# Design review: a helical minibinder against a phage tail assembly protein

The starting design was an 87-residue helical minibinder that could not be placed reliably on its target, a phage tail assembly protein from Eubacteriales.

Target sequence: MENLKDMKQQETAVKEPIAEVPEEQEENKYLIKFRKPFVWEDNTYTEIDLSGLEDMSARDMIQVQRTMERSGSINVLPEMSLEYACIFASKATKMPVEFFQAMPPKEAIKIKNKITNFFYGED

Starting design: SLSREELREAVRLYESGDGYGFFKFLVENRDGFPEEFREDVEELVREEERMVREFFRGGDDAWKEYLRELREWKRKKRRLKEKLKRQ

All structures and binding outcomes here were predicted by computer, and none was measured. Each design was built on and compared with the reference, meaning the best design up to that point. Residues belong to the binder unless identified as the target's.

## R71→M

The mutation R71→M, in helix 4, had a negative predicted effect. It exchanged a charged side chain for a flexible, nonpolar one. Neither version had a dependable placement on the target, so contacts could not explain the result, and the starting design remained the reference.

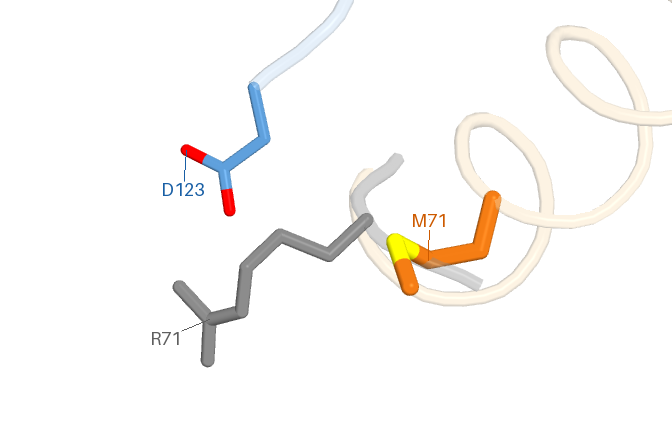
R71→M near target D123, with the old side chain in gray, the new one in orange and the target in blue. Here and below, any dashes link polar atoms that lie close in one sampled model; the text goes by what most predictions agree on, which may be fewer bonds.

## K74→I

With K74→I, also in helix 4, predicted affinity was lower. Isoleucine is branched near the backbone and lacks lysine's reach and charge, but the binding geometry was too uncertain to show whether that mattered.

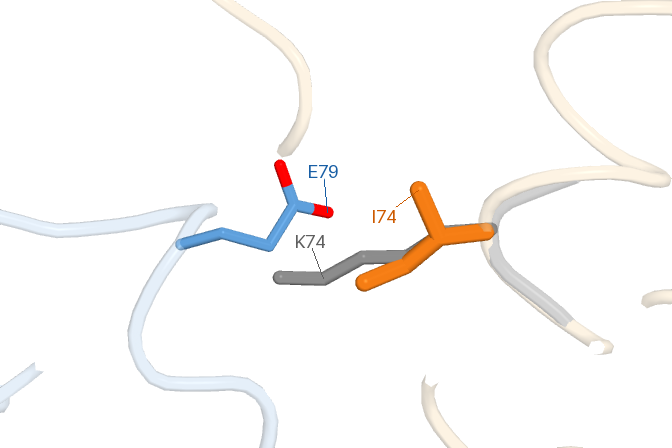
K74→I near target E79, with the old binder superimposed on the new pose.

## K74→M + R78→Y

The pair K74→M + R78→Y lowered predicted affinity. Helix 4 gave up two positive charges for more hydrophobic side chains, and the binder still found no well-defined position. The loss could not be assigned to either mutation.

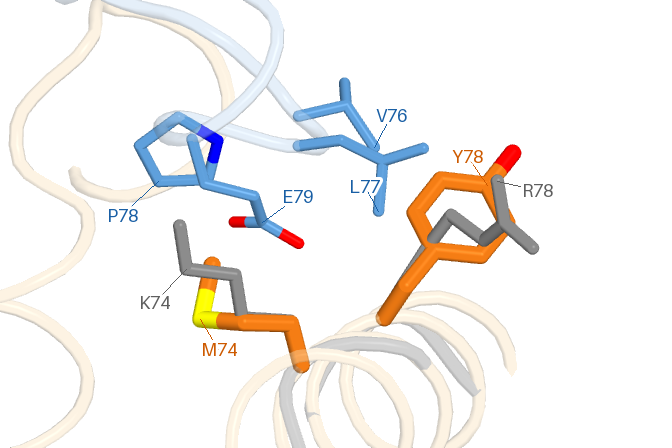
K74→M + R78→Y beside target V76, L77, P78 and E79, with the old binder overlaid on the new pose.

## E48→L

In helix 3, the predicted effect of E48→L was negative. Leucine suits a helix, but its side chain cannot form hydrogen bonds as glutamate's can. Without a trustworthy complex before or after, the cause stayed open.

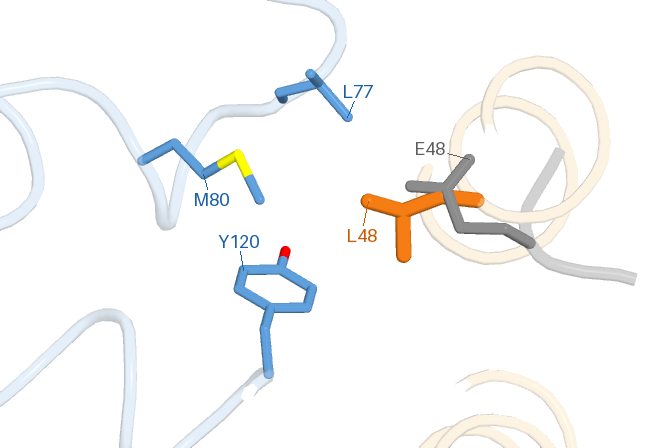
E48→L with target L77, M80 and Y120.

## L67→N

L67→N, in helix 4, gave lower predicted affinity than the starting design, which was still the reference. There were again no reliable contacts to interpret. Asparagine is more polar than leucine and less favorable in a helix, and either property may have contributed.

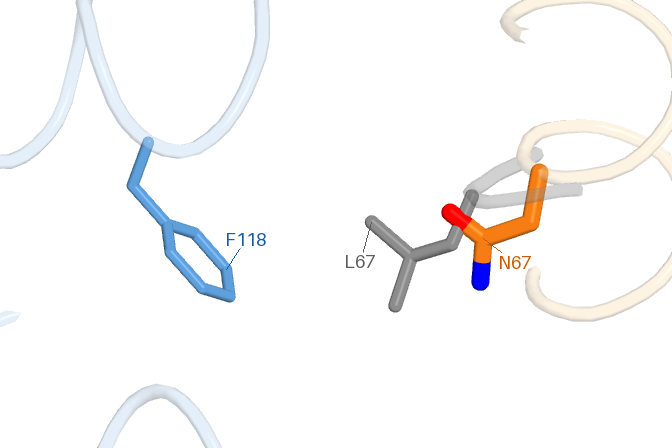
L67→N beside target F118.

## V52→W

V52→W, in helix 3, had a large positive predicted effect. The binder's position had been unresolved with valine, but it now became well defined, with W52 resting against target P78 and F119. The broad indole ring probably reached a hydrophobic surface that the short valine could not cover, giving the binder an anchor. This design became the reference.

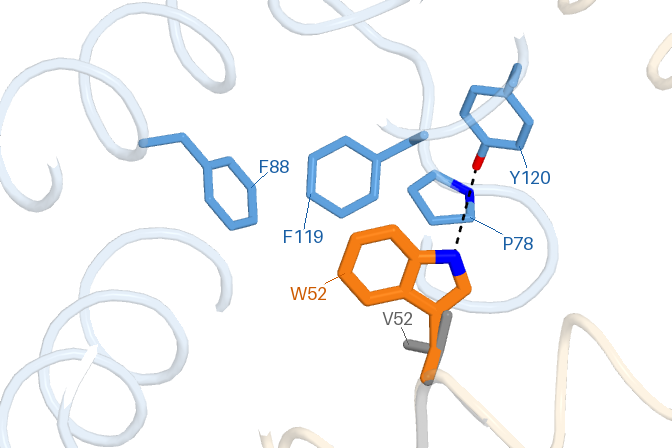
V52→W among target P78, F88, F119 and Y120, with the old binder superimposed on the new pose.

## Y20→R

Predicted affinity was far lower with Y20→R, in helix 2. The tyrosine had lain against target M80, T116 and Y120. Arginine kept the latter two but traded target M80 for target L77, and binder K74 lost contact with target G121. A flexible, charged side chain was probably a poor substitute for an aromatic ring on this largely nonpolar patch, even though it still reached the surface.

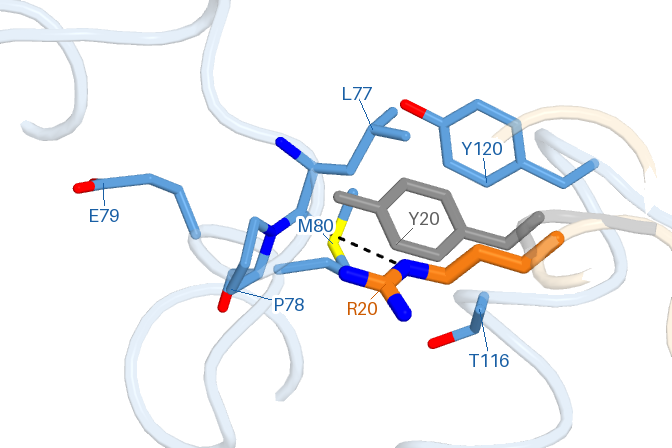
Y20→R with target L77, P78, E79, M80, T116 and Y120.

## L70→A

The helix 4 mutation L70→A had a strongly negative predicted effect. Leucine had pressed against target F119, whereas alanine made no lasting contact with the target. A new contact between binder E49 and target V76 did not make up the difference. Shortening the side chain likely opened a gap beside the same ring that W52 engaged.

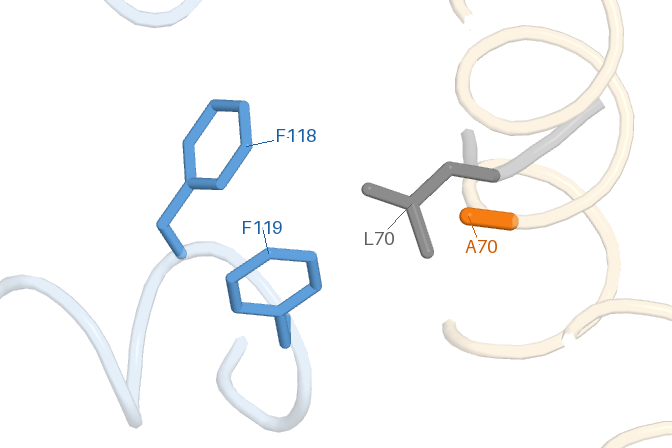
L70→A beside target F118 and F119.

## W73→F

W73→F, a turn further along helix 4, lowered predicted affinity. Tryptophan had leaned on target Y120, but phenylalanine had no consistent partner, although binder Y20 picked up a contact with target E79. Being aromatic was apparently not enough here, and the position seemed to need the reach of the larger ring system.

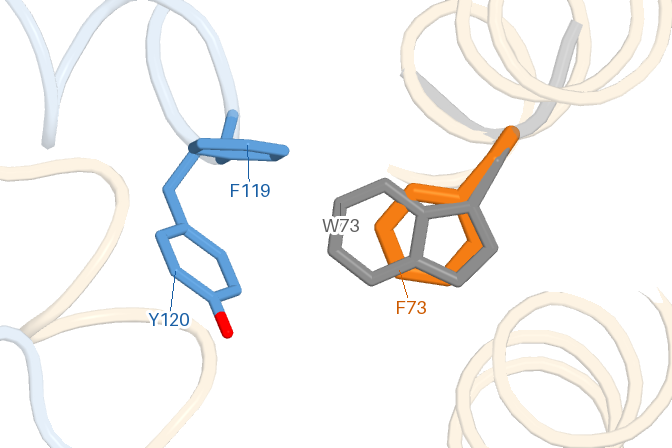
W73→F near target F119 and Y120.

## F56→H + R71→F

Combining F56→H + R71→F made predicted affinity much lower. In the reference, F56 on helix 3 had sat against target Q65, while R71 on helix 4 only grazed target E54 and D123. After the mutations, the binder could no longer be placed with confidence. A more polar ring at 56 or the loss of a positive charge near acidic residues could have been responsible, but this design did not separate them.

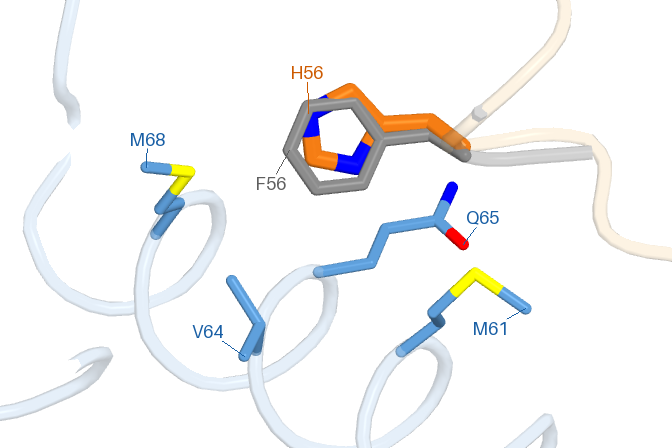
F56→H with target M61, V64, Q65 and M68, the variant overlaid on the earlier design's pose.

## E48→H + Y66→F

For E48→H + Y66→F, the predicted effect was positive. Both positions kept their roles: H48 on helix 3 hydrogen-bonded to target Y120 as the glutamate had, and F66 on helix 4 met target F119 as the tyrosine had. Elsewhere, W52 gained contact with target M68, K74 gained contact with target Y120, and a backbone hydrogen bond linked F56 to target Q65.

Histidine may have preserved the hydrogen bond without the cost of burying a charge, and phenylalanine may have spared a nonpolar site an unneeded hydroxyl. Neither mutation was tested alone, so the credit belonged to the pair. Both joined W52 in the new reference.

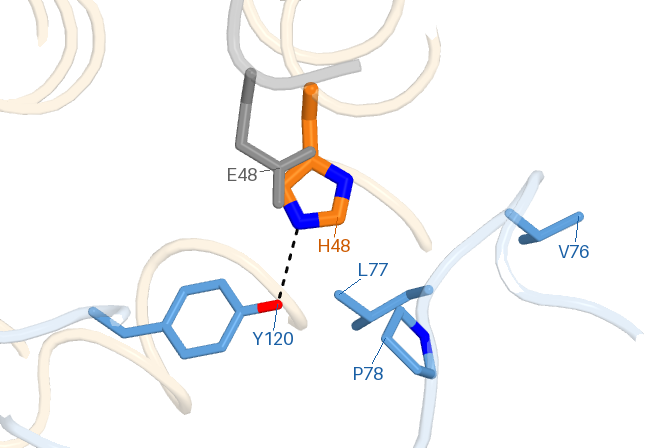
E48→H with target V76, L77, P78 and Y120.

## F66→D + L67→F

The adjacent helix 4 mutations F66→D + L67→F had a large negative predicted effect. Aspartate lost the contact that F66 had made with target F119, and W63 lost its hydrogen bond to the backbone of target L53. F67 retained leucine's contact with target F118 and added target M61. Putting a short, charged group into a hydrophobic cluster was a plausible cause, though crowding by the new ring at 67 could not be excluded.

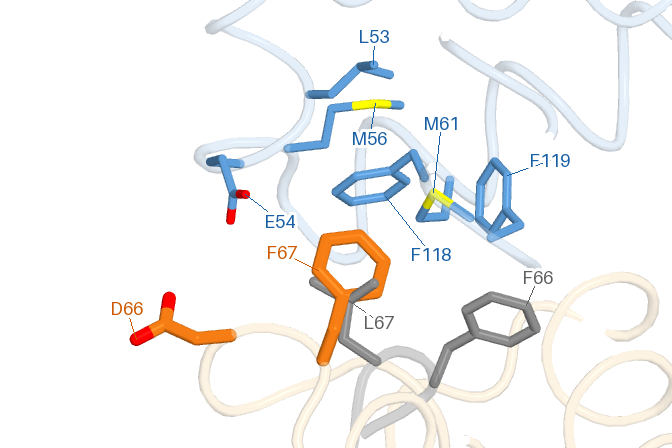
F66→D + L67→F among target L53, E54, M56, M61, F118 and F119.

## F55→A

Predicted affinity was higher with F55→A, in helix 3. Phenylalanine had rested on target M61, which alanine scarcely reached. The neighboring F56 now engaged target M61 and V64, and W63 gained contact with target D55. In exchange, W52 lost target M68, and F56 lost both its contact with target I74 and the backbone hydrogen bond with target Q65.

Removing one of two adjacent rings may have let the other settle more closely against the target helix. A55 was carried forward in the reference, alongside H48, W52 and F66.

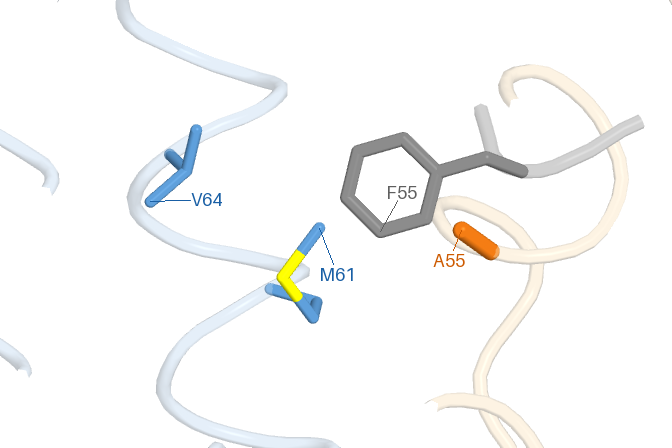
F55→A beside target M61 and V64.

## G19→I

G19→I, in helix 2, left predicted affinity essentially unchanged. Glycine had only brushed target Y120, while isoleucine made fuller contact with target Y120 and G121. The contacts did not explain why the extra packing brought no clear benefit, and the reference kept its glycine.

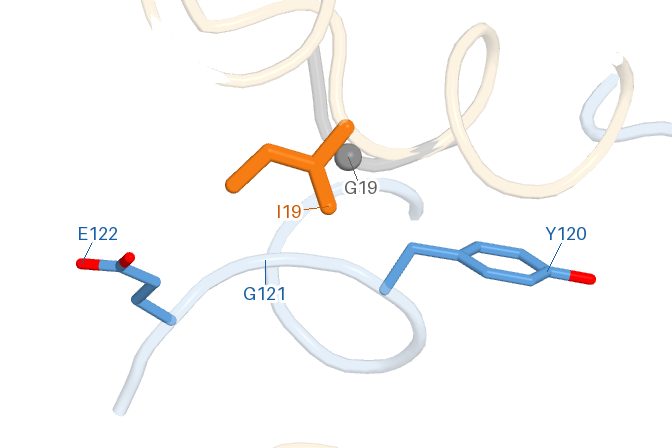
G19→I with target Y120, G121 and E122.

## R71→H

The predicted effect of R71→H, in helix 4, was roughly neutral. Histidine formed a hydrogen bond to target D123, with which arginine had made only marginal contact, but the salt bridge between binder R78 and target E122 disappeared. The gain and loss along the target's acidic tail may have offset each other. The mutation was not retained.

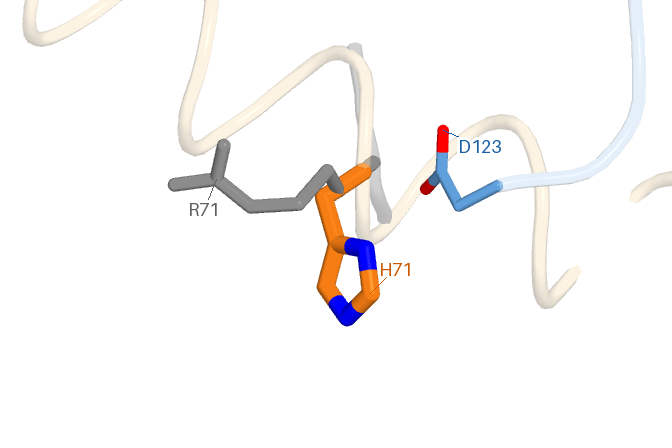
R71→H beside target D123.

## G59→Y + R78→A

With G59→Y + R78→A, predicted affinity was far lower. G59 had sat in the loop between helices 3 and 4, just within reach of target A58, and R78 on helix 4 had formed the salt bridge with target E122. The mutated binder had no reliable placement. Tyrosine may have strained a turn that relied on glycine's backbone freedom, while alanine removed a charge pair; their separate costs were unknown.

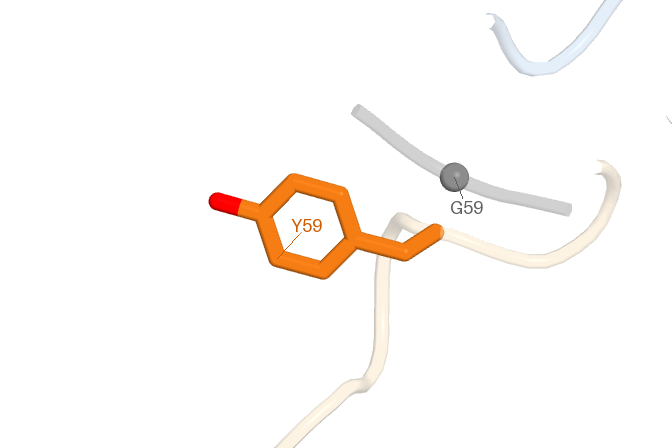
G59→Y with the variant superimposed on the earlier design's pose and no target residue near enough to draw.

## L7→I + W52→F

L7→I + W52→F had a negative predicted effect. Position 7, in helix 1, made no persistent target contact with either side chain. On helix 3, W52 had spanned target F88 and F119, but phenylalanine reached only the latter. Binder K74 also lost contact with target F119, while E49 gained target V76 and W63 gained target F118. The smaller ring at 52 was the likelier cause, although an effect of I7 on the binder's own fold remained possible.

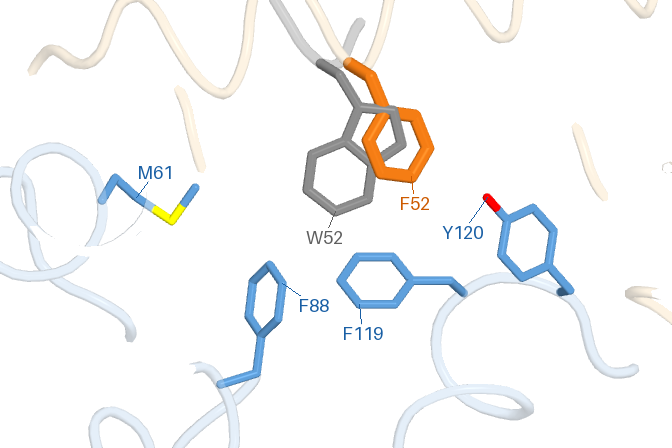
W52→F among target M61, F88, F119 and Y120.

## E48→H + V52→W + F55→A + Y66→F

The best design overall carried E48→H + V52→W + F55→A + Y66→F. Its predicted affinity was far higher than that of the starting design, and its interface was modelled with confidence.

Final sequence: SLSREELREAVRLYESGDGYGFFKFLVENRDGFPEEFREDVEELVREHERMWREAFRGGDDAWKEFLRELREWKRKKRRLKEKLKRQ

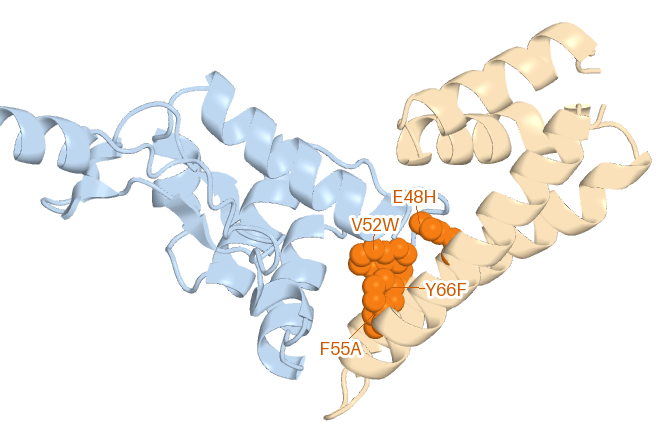
The whole final complex, with the target in pale blue, the binder in pale orange and the side chains that differ from the start as orange spheres.

## What this target wants from a binder

The predictions favored a hydrophobic enclosure around target F119 and Y120. Binder W52, W63, F66 and L70 surrounded the first ring, while Y20, F23, H48 and W73 surrounded the second. Single mutations gave the clearest support for tryptophan at 52, tyrosine at 20 and leucine at 70, followed by tryptophan at 73. A hydrogen-bonding histidine at 48 and a nonpolar ring at 66 were favored as a pair.

Around that core, F56 covered target M61, V64, Q65 and M68, with a small neighbor preferred at 55. L67 lay against target E54 and F118, and helix 2 covered target L77. At the acidic tail, K74 and R78 formed salt bridges with target D123 and E122 respectively, and Y14 hydrogen-bonded to target E122. This arrangement suggested keeping positive charges at 74 and 78.

The predictions argued against shrinking 70 or 73 and against arginine at 20. Phenylalanine at 52, histidine at 56, tyrosine at 59 and aspartate at 66 also warranted caution, though each was seen only alongside another mutation. Extra contacts at 19 and 71 left predicted affinity about level, so the fit around the two target rings appeared to matter more than added contact at the edges.